# A minibinder against a ribonuclease P protein

The binder covers a surface of the Chthonomonas ribonuclease P protein component where exposed strands meet short helices. Aromatic rings and valines make up its middle, with lysines and arginines around the edge.

Target: MLPRPLRLRARKDFQAVYREGRSLVNRDVVLYLRKRNGDDASNPSHPRIGFVVSKKVGKAVIRNRLRRRLREAVRLQVKRLKQEPYDLVFVARSSLLKRAWPDVLTAVSAVLQQAGILDEAGGENSSSGGEGAGG

Starting binder, 63 residues: DHIMELLRAVAEQMTPEDSSGPLGERHRAIMAAYESGAMSADESARQLNILMYDVLKDPIDNQ

The predicted pose of the binder on its target:
């Protein structure tokens, strides 16, 4: 799961992301992101990530399952995230309930790519066929 | 377009009570202003982000 330092928690920090950040949207998720200010130990250089599943989606069991799927899809991208002080909030859209796992992964990967916050650290280049030449 | 997709995303998060009250009025006003050209895409996005926060109410329930 996401390490505790990578979790966005404070209500004021969520508020700042919505009010001051930018949004990206696809059919399955909305991503809000904001770069934090400051350069002291209270503003670490790593991302912090929050996940929101509205009560309108369903009962707690359904919402917790969806939140877990979304969190896991993002966790698989954590090593690729730029080590910069971004606060990220993922809001699940209703269509995400119906997605198979590969489509959840694709939705998350696509919105992070659009945000421009993925790093090339996983390989020499992000487009590298080096791990499986040709795929 | 991006703004129309945001409008849909925000509407999806609203309960019937939200839709019939002040939050719904704000949503309709933003949509009308954007569609008429009275509000720019950038301002529409900003207003929709703020509206989404108000609609979601309990972001801390994300553990």
């Amino acid at each position: 799961m996401l390490p505790r330092p990578l979790r966005l928690r404070a209500r004021k920090d969520f508020q700042a992301v919505y009010r001051e950040g930018r949004s990206l949207v696809n059919r399955d998720v909305v991503l809000y992101l904001r770069k934090r200010n400051g350069d002291d130990a209270s503003n670490p250089s790593h991302p912090r990530i929050g996940f929101v599943v509205s009560k309108k989606v369903g009962k707690a069991v359904i919402r917790n399952r969806l939140r877990r799927r979304l969190r896991e899809a993002v966790r698989l991208q954590v090593k690729r995230l730029k080590q910069e002080p971004y606060d990220l909030v993922f809001v699940a859209r209703s269509s995400l309930l119906k997605r198979a796992w590969p489509d959840v992964l694709t939705a998350v990967s696509a919105v992070l790519q659009q945000a421009g916050i993925l790093d090339e650290a996983g390989g020499e280049n992000s487009s590298s066929g080096g791990e499986g030449a040709g795929g | 377009d991006h703004i129309m997709e945001l409008l849909r995303a925000v509407a999806e998060q609203m309960t019937p009570e939200d839709s019939s009250g002040p939050l719904g009025e704000r949503h309709r006003a933003i949509m009308a202003a954007y569609e008429s050209g009275a509000m720019s895409a950038d301002e529409s996005a900003r207003q929709l982000n703020i509206l989404m926060y108000d609609v979601l109410k309990d972001p801390i329930d994300n553990q």

Nothing here is measured at the bench: both the structures and the rankings are computed. Each round makes substitutions in the parent, the best design so far, and is ranked against it.

At the start, the binder's first helix lies against target Ser23, Val25 and Arg93. Its fourth helix runs across target Tyr32, Tyr18, Val52 and Phe14.

## The fourth helix and the aromatic patch

Round 1, Y53F + P59D, ranks higher and becomes the parent. Binder Tyr53 packs against target Gln15 and Tyr18; without the hydroxyl, Phe53 also reaches Arg11 and Phe14. Binder position 59 leaves target Phe14, which binder Ile60 now covers, and the new aspartate forms a salt bridge and a hydrogen bond with target Lys55. Broader ring packing and charge pairing could each contribute.

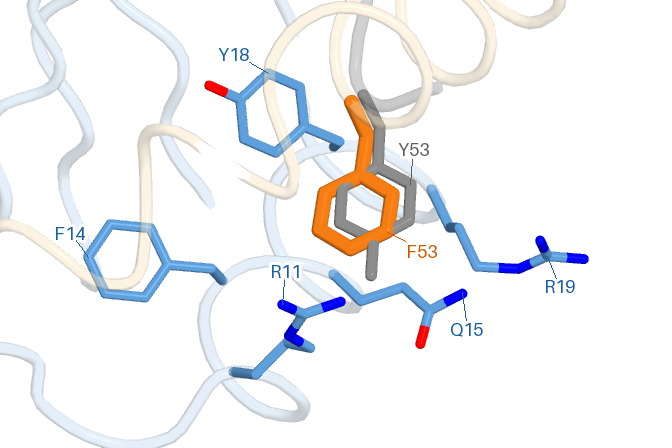
Y53F beside target Arg11, Phe14, Gln15, Tyr18 and Arg19, with the old side chain gray, the new one orange and target residues blue. In every panel, a dashed line is a polar contact in that particular model; the discussion ignores those that don't recur across predictions.

With I50H + L56P, round 2 ranks far lower. In the parent, binder Ile50 rests on target Arg19, and binder Leu56 on target Val52, Ser54 and Val91. The variant has no reliable placement from which to read contacts. Proline lacks the backbone NH that a helix needs, so distortion of the fourth helix is a plausible cause.

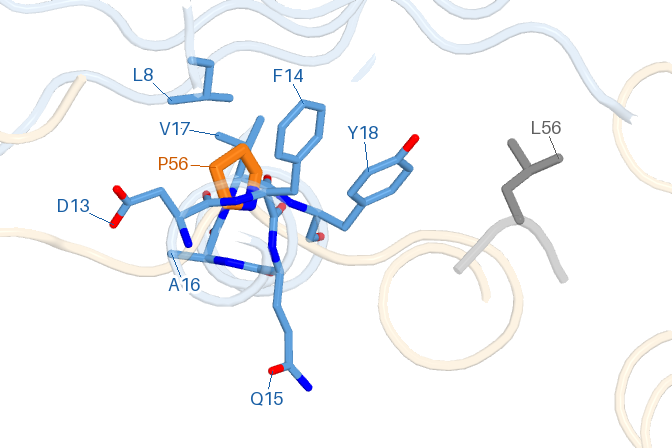
L56P, with the variant laid onto the parent's pose, near target Leu8 and Asp13 through Tyr18.

## The first helix, Val25 and Arg93

Round 3 makes L6F + N62D and ranks far lower. Binder Leu6 only grazes the target, whereas Phe6 presses on target Ser23, Val25 and Tyr32. Binder Asn62 has no lasting partner, while Asp62 pairs with target Arg63. Binder His2 loses its hydrogen bond to target Ser23, but these mostly favorable-looking contacts do not explain so large a drop.

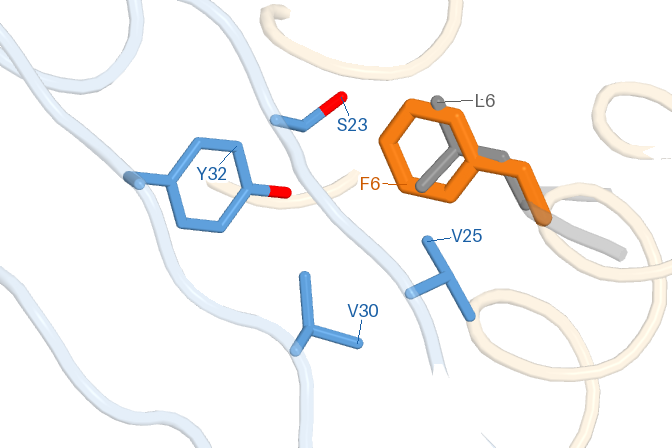
L6F with target Ser23, Val25, Val30 and Tyr32.

R8E + A9K, in round 4, also ranks far below the parent. Binder Arg8 brushes target Arg93 and binder Ala9 sits against it, but the variant cannot be positioned with confidence. A long, positive lysine may crowd and repel that arginine, though its effect is not separated from that of Glu8.

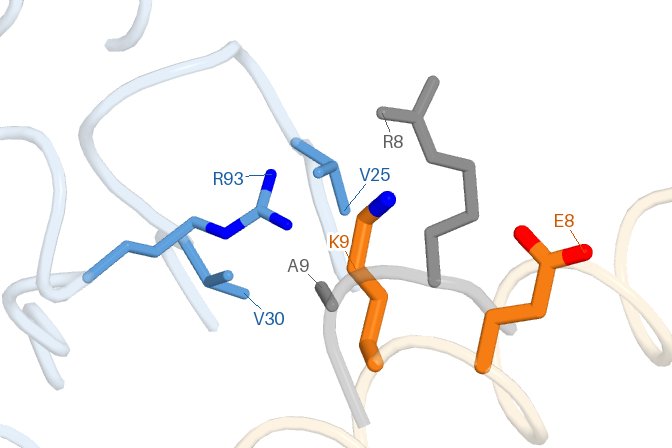
A9K and R8E near target Val25, Val30 and Arg93.

Round 5, A9S + D59S, ranks about level, so the parent stays. Binder Ser9 is small enough to lie against target Arg93 as alanine does. Binder Ser59 keeps the hydrogen bond to the backbone of target Lys55 but gives up the salt bridge, which suggests that this charge pair is dispensable.

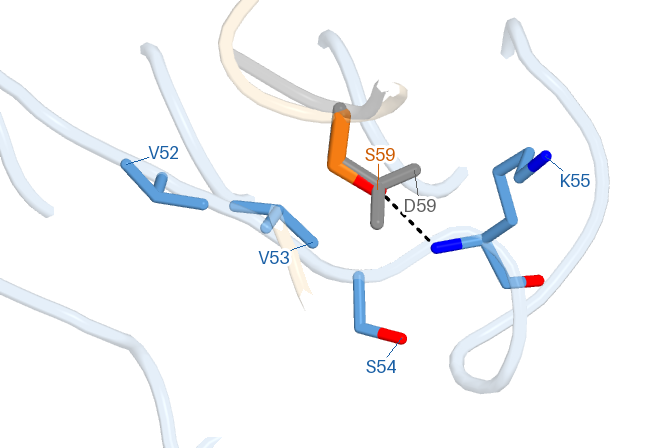
D59S alongside target Val52, Val53, Ser54 and Lys55.

## The target's strands

The rank hardly moves in round 6, N49H + I60M. Binder His49 keeps the asparagine's hydrogen bond to target Ser23 and its packing on Tyr32, and adds Tyr18 and Arg22. Binder Met60 stays on target Phe14 and extends to Arg11 and Val52. Contacts with target Arg93 and Arg19 are lost elsewhere. Both positions seem to accept a side chain of similar character.

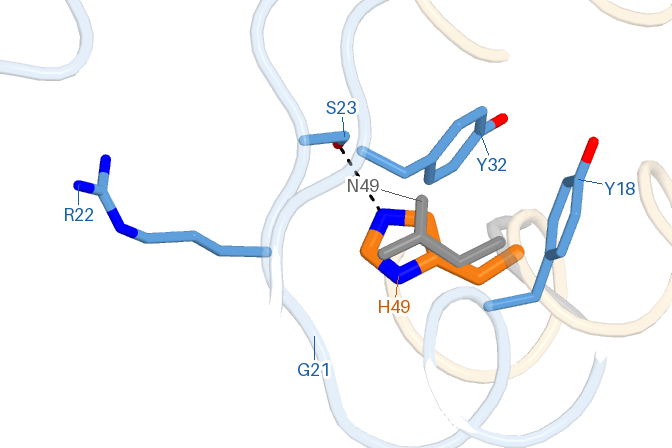
N49H among target Tyr18, Gly21, Arg22, Ser23 and Tyr32.

E12K + L56I ranks far lower in round 7. Binder Glu12 has a salt bridge to target Arg93 and a backbone hydrogen bond to target Lys56; Lys12 makes neither and brings a positive charge near both. At binder position 56, isoleucine keeps target Val52 and gains Tyr18 but leaves Ser54 and Val91. The charge reversal is a likely cost, and the altered branching may add to it.

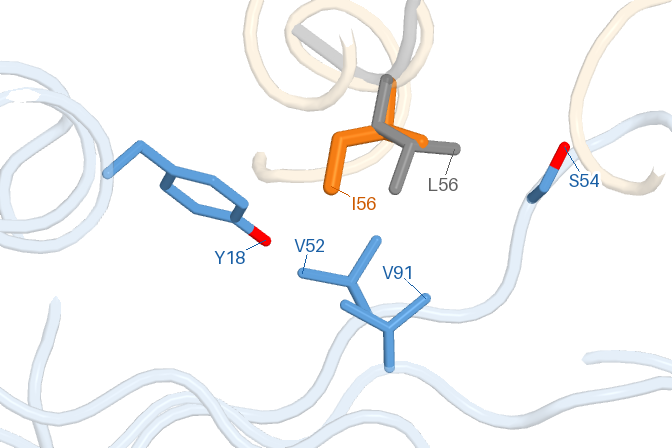
L56I with target Tyr18, Val52, Ser54 and Val91.

Round 8 brings H2L + A38S and no real change in rank. Binder Leu2 cannot make the histidine's hydrogen bond to target Ser23 and merely skims Val25. Position 38, in a binder loop, has no stable target contact as either residue. The His2 bond appears optional, although new contacts from binder Ile60 and Gln63 may compensate.

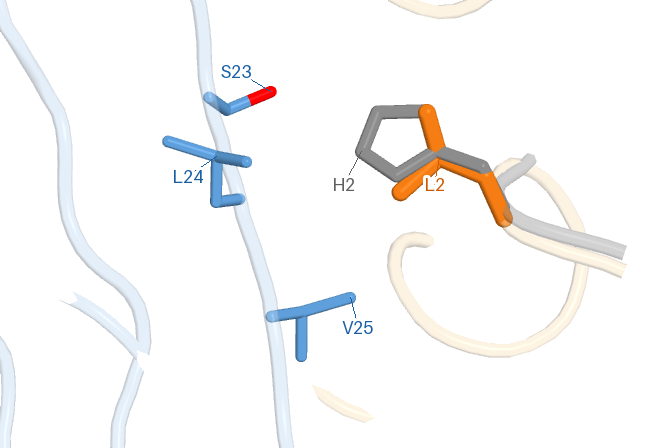
H2L next to target Ser23, Leu24 and Val25.

V55I + L56E leaves round 9 roughly even with the parent. Binder position 55 has no regular target partner before or after. Binder Glu56 still packs on target Val52 and Val91, as leucine does, and hydrogen-bonds to Tyr18. That bond may offset the cost of placing a charge beside nonpolar residues.

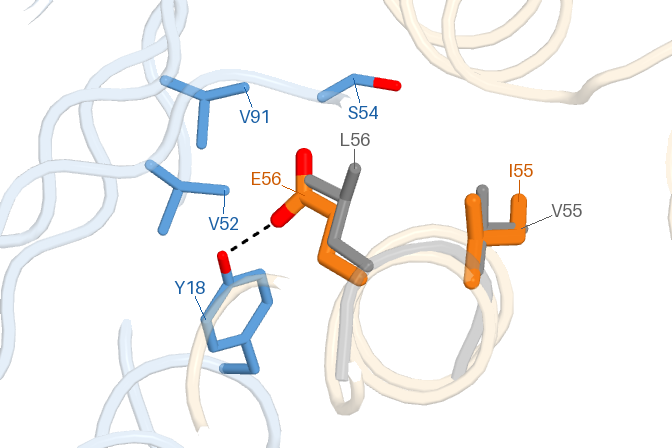
L56E and V55I near target Tyr18, Val52, Ser54 and Val91.

## The two ends of the interface

Round 10, E5W + L6W, falls far lower in the ranking. Binder Trp5 still touches target Val25 and Arg93 but cannot form the glutamate's salt bridge to the latter. Binder Trp6 turns leucine's light touch into packing on target Ser23, Leu24, Val25 and Val30. As in round 3, a ring at position 6 accompanies the loss of the His2 hydrogen bond, hinting that bulk disturbs how this helix sits.

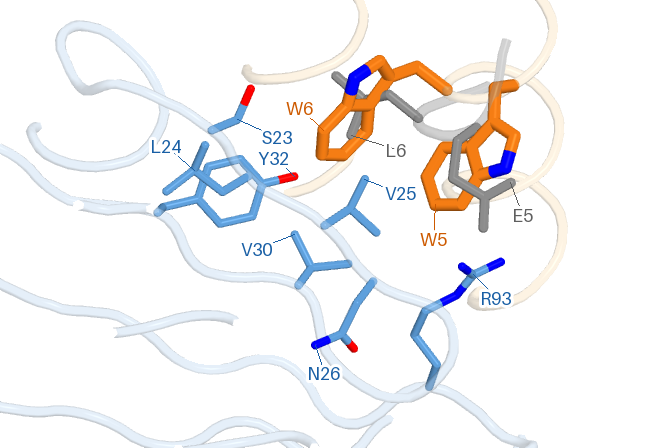
L6W and E5W against target Ser23 through Asn26, Val30, Tyr32 and Arg93.

In round 11, H2P + D59P ranks lower. Binder Pro2 loses the histidine's bond to target Ser23. Binder position 59 returns from target Lys55 to Phe14, and binder Phe53 loses its own contact with that ring. Rounds 5 and 8 tolerate replacing Asp59 and His2, so proline itself may be the problem at one or both sites.

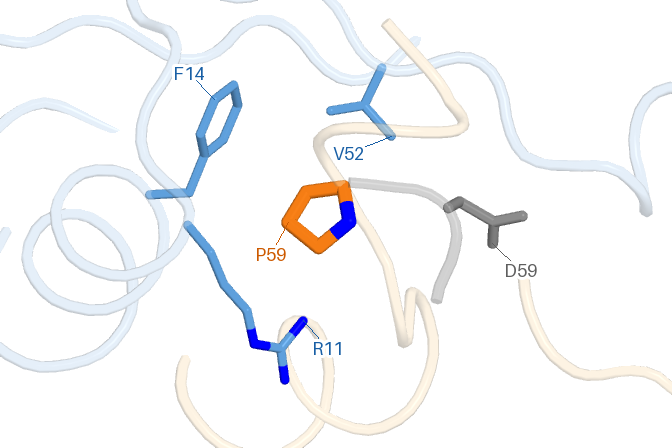
D59P, with the parent laid onto the variant's pose, near target Arg11, Phe14 and Val52.

## The tyrosines and the basic rim

Round 12 pairs M52Q + I60M and ranks lower. Binder Gln52 packs on target Tyr18 and Tyr32, as methionine does, and adds a hydrogen bond to Tyr32. Binder Met60 covers target Phe14 and Val52. Because Met60 is tolerated in round 6, suspicion falls on Gln52: a polar amide may suit these rings less well than a greasy methionine.

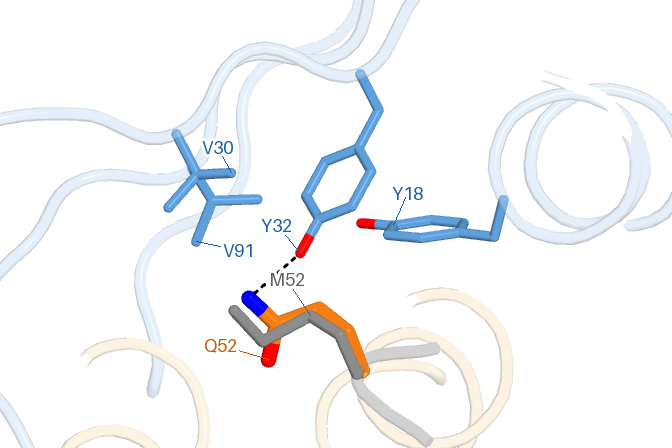
M52Q with target Tyr18, Val30, Tyr32 and Val91.

R8V + E12F ranks below the parent in round 13. Binder position 8 only grazes target Arg93, whether arginine or valine. Binder Phe12 keeps the backbone hydrogen bond to target Lys56 but loses the salt bridge to Arg93. Together with round 7, this suggests that the acid at position 12 matters, though neither round changes it alone.

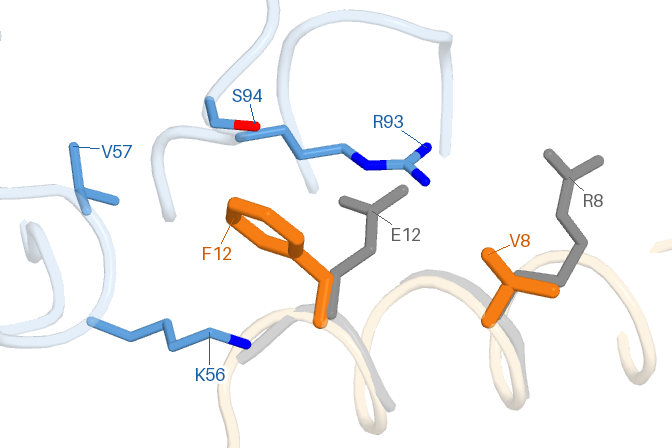
E12F and R8V near target Lys56, Val57, Arg93 and Ser94.

Round 14, N49F + D59Y, ranks far lower. The substitutions remove the side chains that bond to target Ser23 and Lys55, and no trustworthy pose emerges. Histidine, tolerated at binder position 49, can still hydrogen-bond, whereas phenylalanine cannot. Tyrosine may also be too large for position 59, but both explanations are inferences.

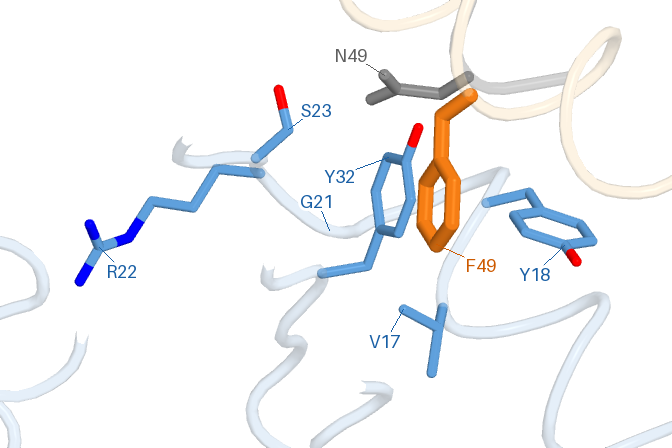
N49F among target Val17, Tyr18, Gly21, Arg22, Ser23 and Tyr32.

With Q13M + D59A, round 15 ranks higher, and this variant becomes the parent. Binder Gln13 hydrogen-bonds to the backbone of target Ala92. Met13 instead packs on target Ser54, Val91 and Arg93, while its backbone bonds to Ser54. Binder Ala59 gives up target Lys55 and only brushes Val52 and Val53, and binder Ile60 gains target Tyr18. Methionine's nonpolar packing is a plausible source of the gain, but alanine, which favors helices, may share in it.

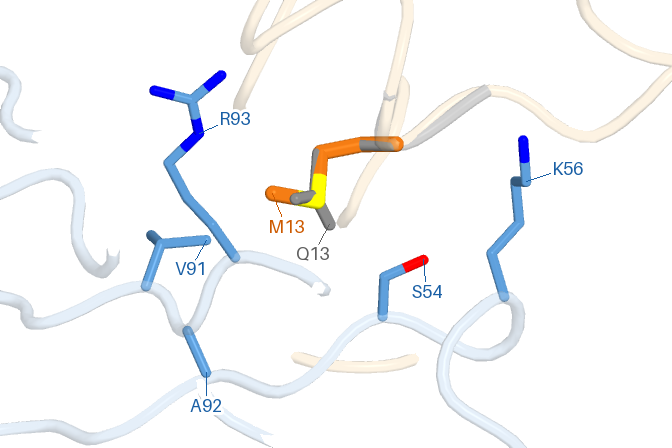
Q13M with target Ser54, Lys56, Val91, Ala92 and Arg93.

Round 16, D58K + I60D, ranks far lower than this new parent. Binder Asp58 has a salt bridge to target Lys55, and binder Ile60 packs on target Phe14, Tyr18 and Val52. Neither replacement keeps a lasting contact. Lysine probably repels its like-charged neighbor, and aspartate is a poor match for a hydrophobic patch.

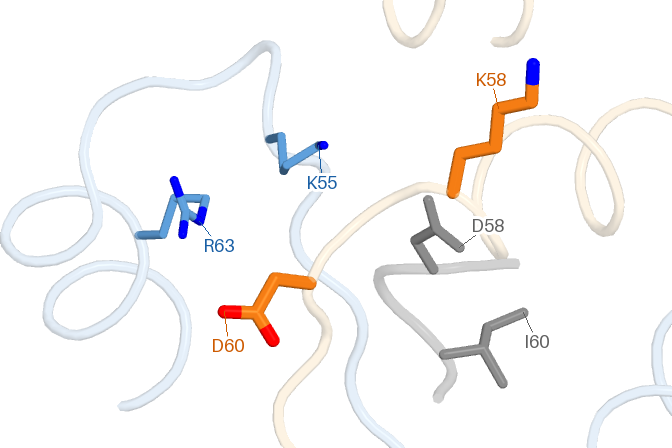
I60D and D58K, with the parent laid onto the variant's pose, near target Lys55 and Arg63.

## The resulting complex

The best design is that of round 15, carrying Q13M + Y53F + P59A relative to the start. It ranks far higher than the starting binder, and its interface is predicted with confidence.

Its sequence: DHIMELLRAVAEMMTPEDSSGPLGERHRAIMAAYESGAMSADESARQLNILMFDVLKDAIDNQ

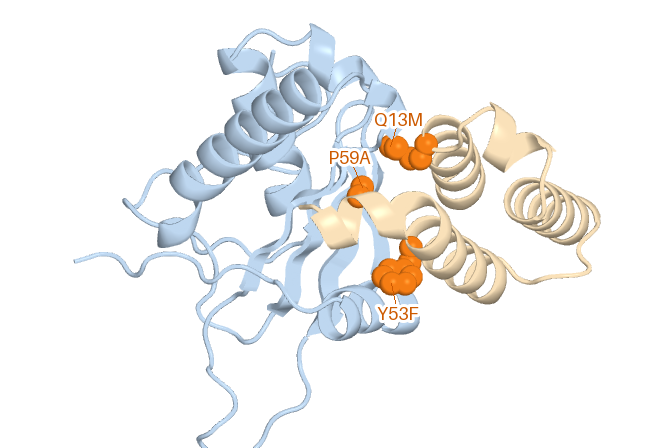
The whole complex, with the target pale blue, the binder pale orange and side chains that differ from the start as orange spheres.

## What this target wants

The predictions favor a nonpolar center. Binder Met52 lies on target Tyr18 and Tyr32, while binder Phe53 and Ile60 share target Phe14 and Tyr18. Binder Met13 and Leu56 meet at target Ser54 and Val91. Methionine is tolerated at position 60, as is a glutamate at 56 that keeps the valine contacts.

Around that center, the models favor acids facing the basic rim: binder Glu12 toward target Arg93, and Asp58 toward target Lys55. Binder position 49 suits a hydrogen-bonding side chain for target Ser23, such as asparagine or histidine. Small residues fit positions 9 and 59, and the latter needs no charge.

The predictions argue against lysine at binder positions 9, 12 and 58, glutamine at 52 and aspartate at 60. They also disfavor bulky aromatics at 5, 6, 12, 49 and 59, and proline in the fourth helix. Every round changes two residues, so these preferences remain inferences, and added contacts alone do not guarantee better predicted binding.